Redesigning a nanobody against an actinomycete HEAT repeat protein

The target, a HEAT repeat protein from Actinomycetes (possibly one domain of it): MSATPPDEHEQRAAVRRADSPDWSVRAAAGRQLAAAERLDEVAEVLGRLLLDPLDTAVTQETAVALLARKDTAGLRLVLLARSRAVETWTADEISAELYGDPDWLTPDGADRMTRQLRDLAAQDDDAGVRDEARRVLARLGISR

The starting binder, a 112-residue nanobody: EVQLVESGGGLVQAGGSLRLSCVASGIVVDFKILAWYRQPPGNERDWVATILLDRSNSADSVKGRFTVSRDNAKNTLYLQMNSLEPEDTATYYCWDGSNRIWGQGTLVTVSS

Predicted structure:
């Protein structure tokens, strides 16, 4: 409950800010767009921000905001970006947010994360998403 | 076969301390979601604390009094319980969230 969804005008402005040369402006756009009601409308922009070529702070803040949604759609975008990360520092930052999520440290949060990962591993159309979901489960020793 | 065996329970006076141990066999406790739960007499099991890697969290009712920790070399999970209260009386269970396996439990009785 930490973010209010942007309206259509705010969403379009945030999409423009996602192309700013200033990393802090791009990171703020990531936080705002991650709160969108219809995440599919901004998924491509969020993917670029997760894979930001210039600053892992943009990657970090976008991933944190997507995971803070606590839904499968946000988790999926983070896993998709992890599957596509080319640079080691980008991949490591995304992994750090996946394993560092505080929800792993509560019963309800851990159960939700596990359920969402199992669903993505079994049913997502994208092979990269399925593979990354399986990798997280395997790393934590959780059977599929 | 995975087994979790708790020990360290007993009778203690209010204000006292106990340290519970949970020895795992058949698995490695490193990089797993491990937890302590407790079941007071006549009640359902309640979550006490969880540990993952070097991070932990605990229920509000025990925060500041109970500390969960892990020794990967000994394949053991610990629960340090300080400032014990009669309301802490329960059977304490080790839980492997990764394999969804419970230990057998160890009884802690806190007398007033």
């Amino acid at each position: 409950m930490s973010a209010t969804p942007p309206d259509e005008h705010e969403q379009r402005a945030a999409v423009r800010r996602a192309d700013s040369p200033d990393w802090s402006v791009r990171a703020a756009a990531g936080r705002q767009l991650a709160a969108a009601e219809r995440l599919d409308e901004v998924a491509e922009v969020l993917g670029r921000l997760l894979l930001d070529p210039l600053d892992t702070a943009v990657t970090q803040e976008t991933a944190v905001a997507l995971l803070a949604r606590k839904d499968t759609a946000g988790l999926r975008l983070v896993l998709l970006a992890r599957s596509r990360a080319v640079e080691t520092w980008t991949a490591d930052e995304i992994s750090a947010e996946l394993y560092g999520d505080p929800d792993w440290l509560t019963p309800d949060g851990a159960d939700r994360m596990t359920r969402q990962l199992r669903d993505l591993a079994a049913q997502d159309d994208d092979a990269g998403v399925r593979d990354e979901a399986r990798r997280v489960l395997a790393r934590l020793g959780i059977s599929r | 076969e995975v087994q979790l065996v708790e020990s360290g329970g007993g009778l203690v006076q209010a204000g006292g301390s106990l340290r519970l141990s949970c020895v795992a066999s058949g698995i490695v406790v490193d990089f797993k979601i491990l937890a302590w739960y407790r079941q007071p007499p006549g009640n359902e099991r309640d979550w006490v604390a969880t540990i993952l890697l070097d991070r932990s969290n605990s229920a509000d009712s025990v925060k500041g009094r109970f500390t969960v920790s892990r020794d990967n070399a000994k394949n053991t999970l610990y629960l340090q319980m300080n400032s014990l209260e009669p309301e802490d009386t329960a059977t304490y269970y080790c839980w492997d969230g990764s394999n969804r396996i419970w230990g057998q439990g160890t009884l802690v009785t806190v007398s007033s």

Residues are numbered sequentially along each chain, without an antibody numbering scheme. The site has two main parts. One runs from the target's Y99 and G100 through W104, L105 and P107 to D111 and T114, and is mostly helical. The other is the end of a helix at R139 and L140, followed by a loop from G141 to S143. At the start, the nanobody reaches this surface with F31 and I33 in CDR1, W47 in the framework, T50, L52, R55 and N57 in CDR2, and S98 in CDR3.

All structures and binding effects here are computed rather than measured, so they may be mistaken. Each variant is built on the best design so far, the incumbent, and compared with it.

1. I51M/R55T/S98T. In the binder's CDR2, I51 grazes the target's L105, and R55 lies against G100 and L105. In CDR3, S98 hydrogen-bonds to the backbone of the target's L140 and rests on G141. The predicted result for binding is a large loss relative to the incumbent. The variant has no dependable placement on the target, so there are no new contacts to read. Threonine may be too short to replace arginine's reach, but any of the three changes could be responsible.

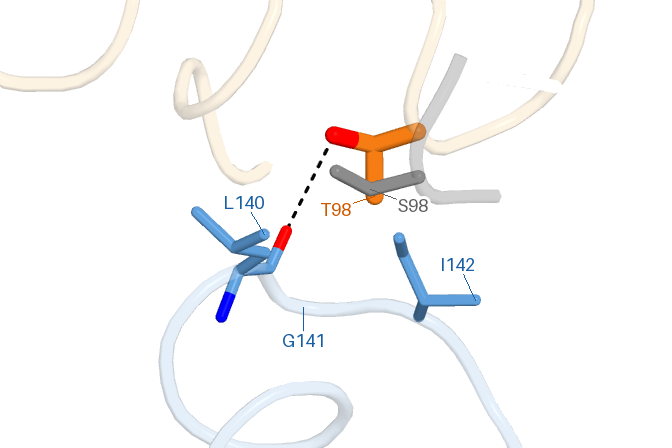
S98T beside the target's L140, G141 and I142, with the old side chain gray, the new one orange and target residues blue. Dashes in these pictures mark polar contacts in a single prediction; only those that persist from model to model count as bonds in the text.

2. F31Y/K32S/S56W. The binder's F31 leans on the target's R139, K32 brushes L140 and G141, and S56 just reaches L105. The binder carrying these changes is predicted to roughly match the incumbent, which stays. Y31 keeps the contact with R139 and adds a hydrogen bond to it, while S32 only skims L140. W56, for all its bulk, hardly meets L105. The new bond brings no net gain, perhaps because water competes well for an exposed arginine.

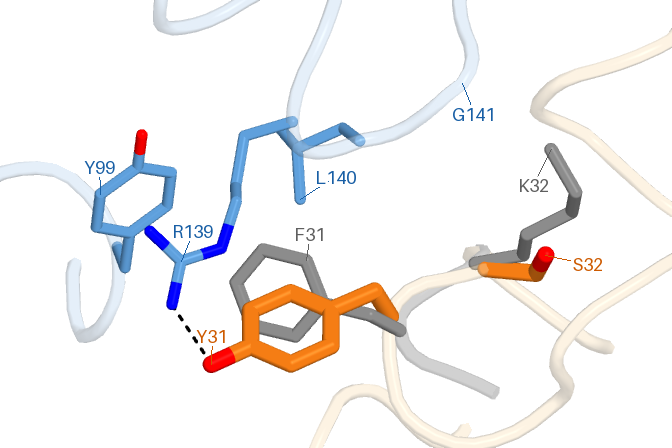
F31Y and K32S with the target's Y99, R139, L140 and G141.

3. I33V/R55Y/S98A. The binder's I33 sits against the target's W104 and I142, R55 covers G100 and L105, and S98 bonds to the L140 backbone. The predicted effect on binding: strongly unfavorable. No convincing complex emerges. Valine trims a carbon from a hydrophobic contact, alanine removes a hydroxyl, and tyrosine replaces a flexible chain with a rigid ring, but these effects cannot be separated here.

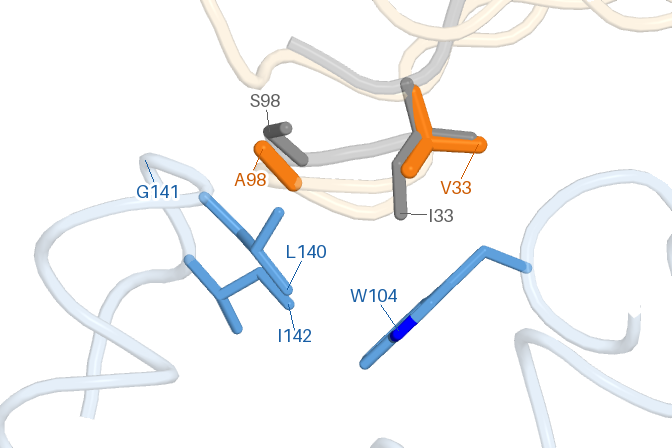
S98A and I33V near the target's W104, L140, G141 and I142.

4. F31Y/R55Y. This variant pairs two changes already seen, at the binder's F31, next to the target's R139, and at R55, next to G100 and L105. Computed binding falls far below that of the incumbent, and the binder finds no reliable position. Since F31Y is tolerated in variant 2, albeit with different partners, suspicion falls on R55Y. Tyrosine may fit this patch less well than arginine does.

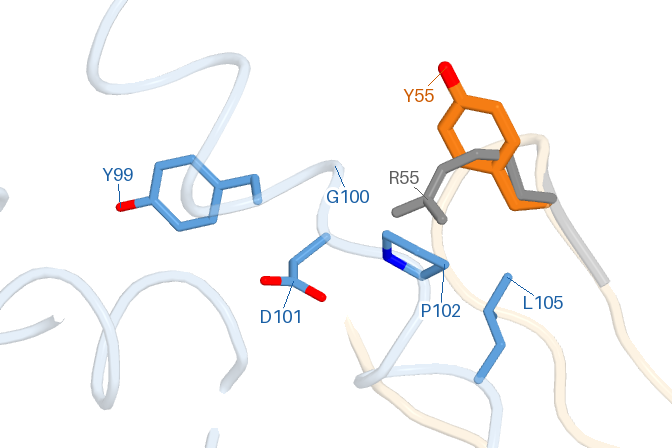
R55Y beside the target's Y99, G100, D101, P102 and L105.

5. I51L/R55S. Both changes are in CDR2, where I51 has only a glancing contact with the target's L105 and R55 a fuller one with G100 and L105. This binder is predicted to underperform the incumbent by a wide margin, again without a trustworthy bound structure. Isoleucine to leucine is the milder swap, although it could disturb the nanobody's own packing. The likelier cost is that serine leaves bare the surface arginine covered.

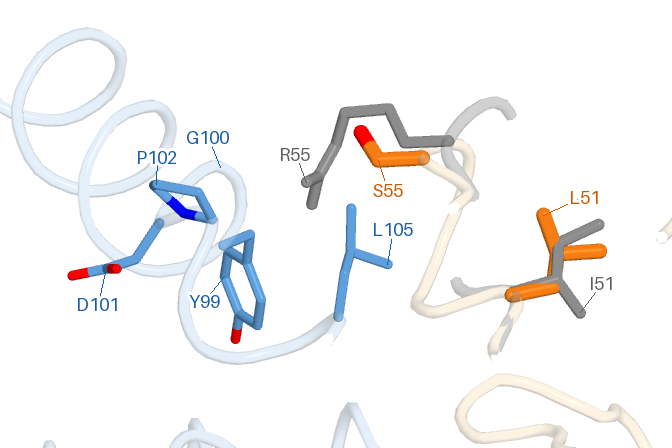
R55S and I51L, laid onto the earlier design's pose, with the target's Y99, G100, D101, P102 and L105.

6. S56T/N57K/G97H. The binder's S56 grazes the target's L105 and N57 rests against it, while G97 in CDR3 has no lasting contact. The predicted effect on binding: favorable, and all three changes carry forward in a new incumbent. T56 remains peripheral, but K57 extends across the target's L105 and T106. H97 settles against A110 and D111 and hydrogen-bonds to T114. Elsewhere, the binder's T50 gains a hydrogen bond to the L105 backbone, and its R100 forms a salt bridge with D111. The gain plausibly comes from CDR3 engaging a further stretch of helix while CDR2 sits more snugly, though no single change can claim it.

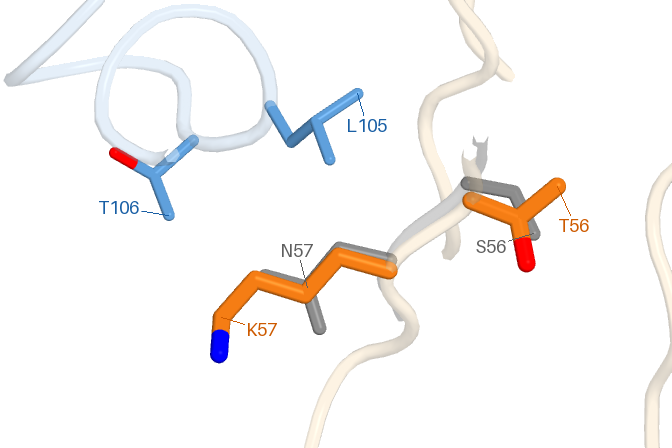
N57K and S56T next to the target's L105 and T106.

7. F31L/K57L/R100G. In the new incumbent, F31 touches the target's Y99, R139 and L140, K57 spans L105 and T106, and the binder's R100 pairs with D111. For binding, the prediction is a loss relative to the incumbent. L31 keeps only R139, L57 keeps only L105, and the glycine at 100 makes no lasting contact. Each new residue is smaller than the old one, so reduced coverage and the missing salt bridge probably share the cost.

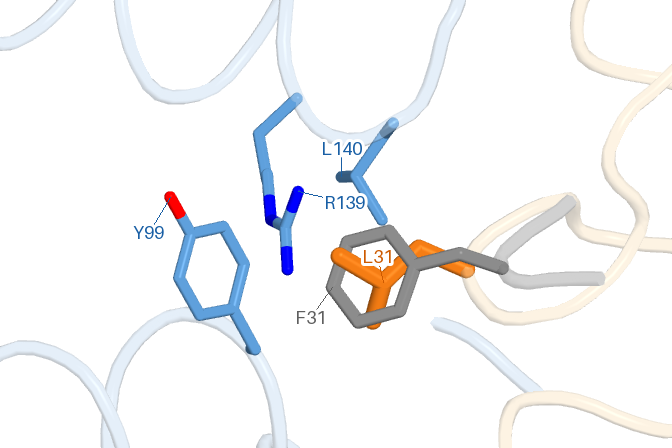
F31L with the target's Y99, R139 and L140.

8. F31L/I33Y. Both changes are in CDR1, where F31 contacts the target's Y99, R139 and L140, and I33 contacts W104. The binder carrying this pair is modelled as far weaker than the incumbent. Y33 lies against W104 and I142 and hydrogen-bonds to the W104 backbone, and the binder's K32 and S98 gain bonds to the backbones of R139 and G141. However, L31 drifts out of contact, and H97 loses its hold on A110, D111 and T114. The bulky tyrosine may shift the whole binder, with the new hydrogen bonds failing to repay what is lost.

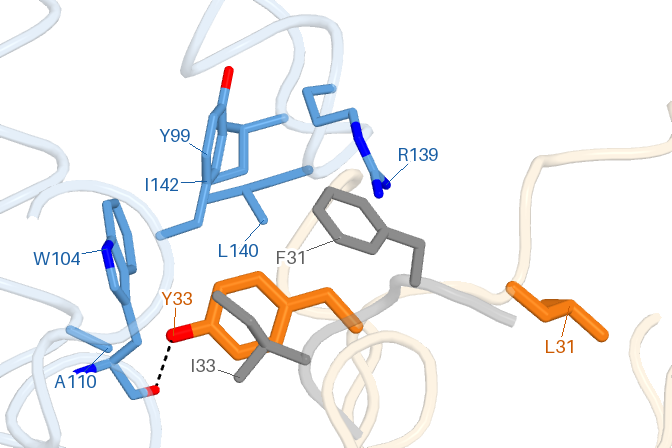
I33Y and F31L among the target's Y99, W104, A110, R139, L140 and I142.

9. F31V/L52I. The binder's F31 covers the target's Y99, R139 and L140, and L52 nestles between W104 and L140. The predicted effect on binding: strongly unfavorable. V31 only brushes R139 and L140. I52 keeps leucine's partners and adds L105, but the binder's T50 loses its bond to the L105 backbone. Valine seems too small to stand in for a ring, and isoleucine's branch close to the backbone may nudge CDR2 out of place.

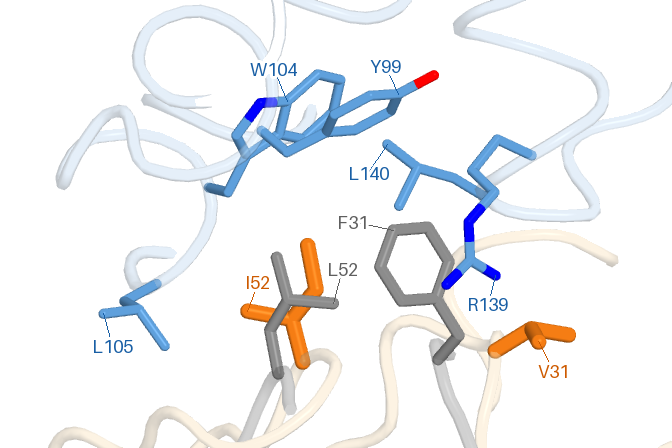
L52I and F31V with the target's Y99, W104, L105, R139 and L140.

10. F31L/H97R. Along with F31 and its contacts to the target's Y99, R139 and L140, this variant changes H97, which lies on A110 and D111 and bonds to T114. The computed result is a large loss in binding relative to the incumbent. This time L31 keeps all of phenylalanine's partners. R97 stays against A110 and D111 and forms a salt bridge with D111, but the T114 bond disappears, as does the salt bridge from the binder's R100. The two arginines may be competing for one aspartate, although F31L could also contribute.

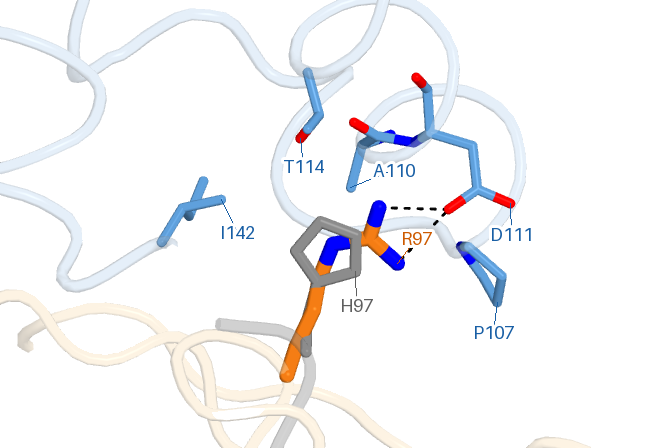
H97R facing the target's P107, A110, D111, T114 and I142.

11. T50V/T56G/N99K. The binder's T50 touches the target's L105 and bonds to its backbone, T56 skims the same leucine, and N99 in CDR3 skims G141. This binder is expected to fall well short of the incumbent in binding, and no credible complex is found. Valine has threonine's shape without its hydroxyl, so it cannot make that side-chain hydrogen bond, and glycine may loosen CDR2. Both are reasonable suspects, but neither is tested alone.

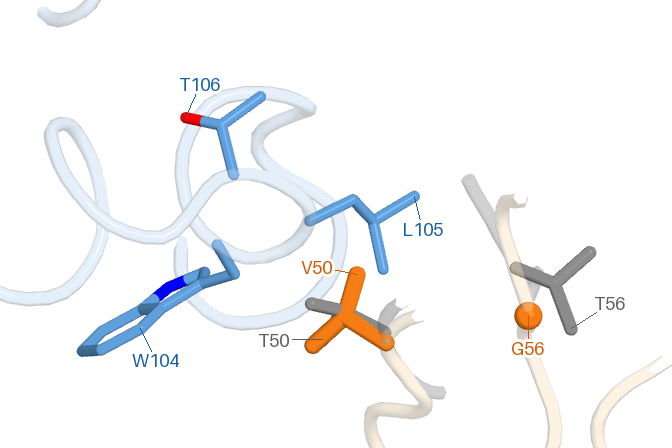
T50V and T56G near the target's W104, L105 and T106.

12. F31H/L52P. The binder's F31, against the target's Y99, R139 and L140, and its L52, against W104 and L140, are both hydrophobic contacts. The predicted effect on binding: strongly unfavorable, with no well-defined docking. Histidine is more polar than phenylalanine, while proline shortens the side chain and constrains the backbone. Either could weaken the cluster around the target's L140.

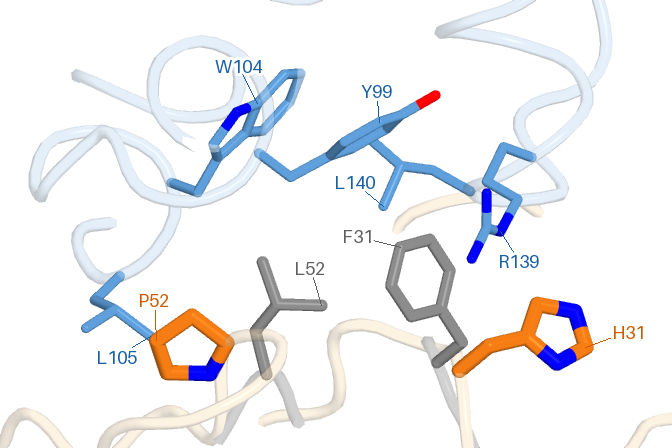
L52P and F31H, laid onto the earlier design's pose, with the target's Y99, W104, L105, R139 and L140.

13. L52S/R55F. The binder's L52 contacts the target's W104 and L140. R55 lies on G100 and L105, and in this incumbent it also hydrogen-bonds to the Y99 backbone. Predicted binding shows a large loss, and the placement of the binder is again uncertain. Serine puts a small polar group between two hydrophobic side chains, which could be enough to explain the result. That makes phenylalanine at 55 hard to judge separately.

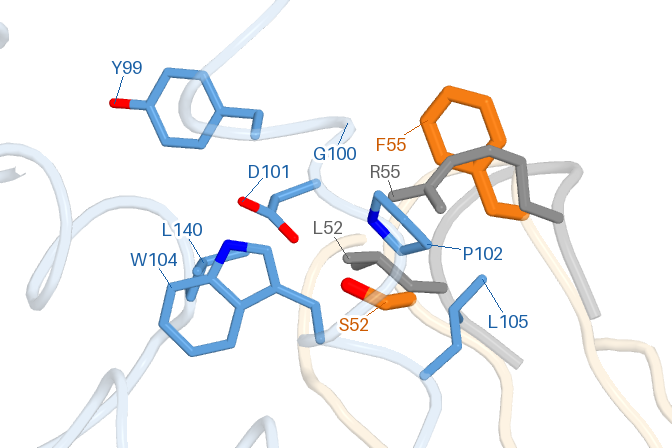
R55F and L52S with the target's Y99, G100, D101, P102, W104, L105 and L140.

14. V28N/N99K. The binder's V28, in CDR1, makes no sustained contact with the target, and its N99 only grazes G141. The binder carrying this pair is predicted to outperform the incumbent, and both changes are kept. N28 stays clear of the target and K99 still only grazes G141. Meanwhile, the binder's I33 picks up the target's L140, and S98 loses its bond to that residue's backbone. These contacts do not explain the gain. The result does suggest that N99K is not the main problem in variant 11.

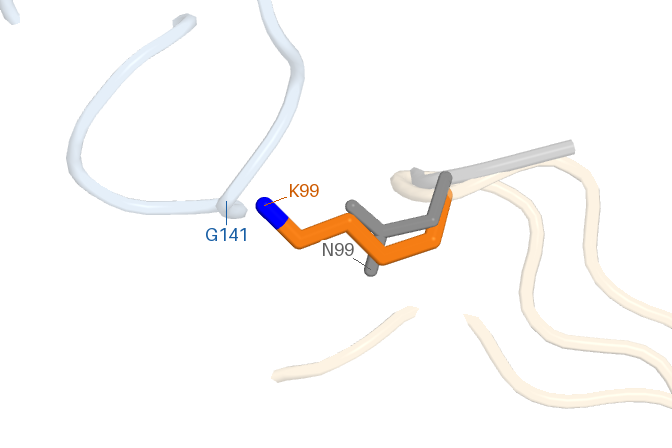
N99K beside the target's G141.

15. R55W/S98G. The binder's R55 now bonds to the backbones of the target's Y99 and G100 and lies against G100 and L105, while S98 rests on G141 and I142. The predicted effect on binding: favorable, and this variant becomes the incumbent. W55 gives up arginine's hydrogen bonds but spreads across Y99, G100 and L105. G98 makes a backbone-to-backbone hydrogen bond with the target's S143. The gain comes despite the binder's I33 losing touch with L140 and its R100 ending up near the like-charged R118. A target glycine leaves a flat surface that tryptophan's broad ring may cover better than smaller rings can, and glycine at 98 may let CDR3 approach the target's loop. Either change, or both, could account for the improvement.

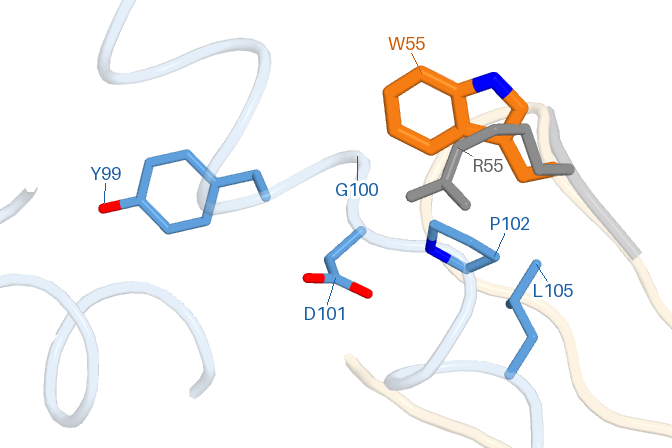
R55W with the target's Y99, G100, D101, P102 and L105.

The best design overall is variant 15, which carries V28N/R55W/S56T/N57K/G97H/S98G/N99K. It is predicted to bind far better than the starting nanobody, and its interface is modelled with confidence.

Its sequence: EVQLVESGGGLVQAGGSLRLSCVASGINVDFKILAWYRQPPGNERDWVATILLDWTKSADSVKGRFTVSRDNAKNTLYLQMNSLEPEDTATYYCWDHGKRIWGQGTLVTVSS

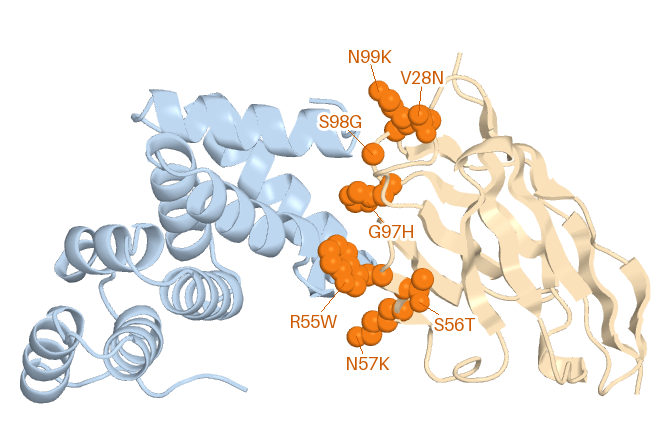
The final complex, with the target pale blue, the binder pale orange and the side chains that differ from the start shown as orange spheres.

What does this target want from a binder? The predictions favor close hydrophobic coverage of its Y99, W104, L105 and L140. On the binder, that means an aromatic ring at 31 (phenylalanine, with tyrosine apparently tolerated), isoleucine at 33 and leucine at 52, with W47 resting on the target's P107. Position 55 does best with a large, far-reaching side chain, either arginine or the final design's tryptophan.

Around that core, the predictions favor well-placed polar partners. The binder's T50 bonds to the target's L105 backbone, K57 stretches over L105 and T106, H97 bonds to T114, and R100 pairs with D111. Glycine at 98 suits a backbone contact with the target's S143.

The predicted losses argue against smaller or nonaromatic residues at 31, tyrosine at 33, replacing L52, removing the hydroxyl at 50, and adding a second arginine beside the target's D111. Serine, threonine, tyrosine and phenylalanine at 55 appear only in variants that fare poorly. Every variant combines changes, so these preferences are inferences. Across the series, a new hydrogen bond or salt bridge is no guarantee of better predicted binding, especially when it displaces contacts already in place.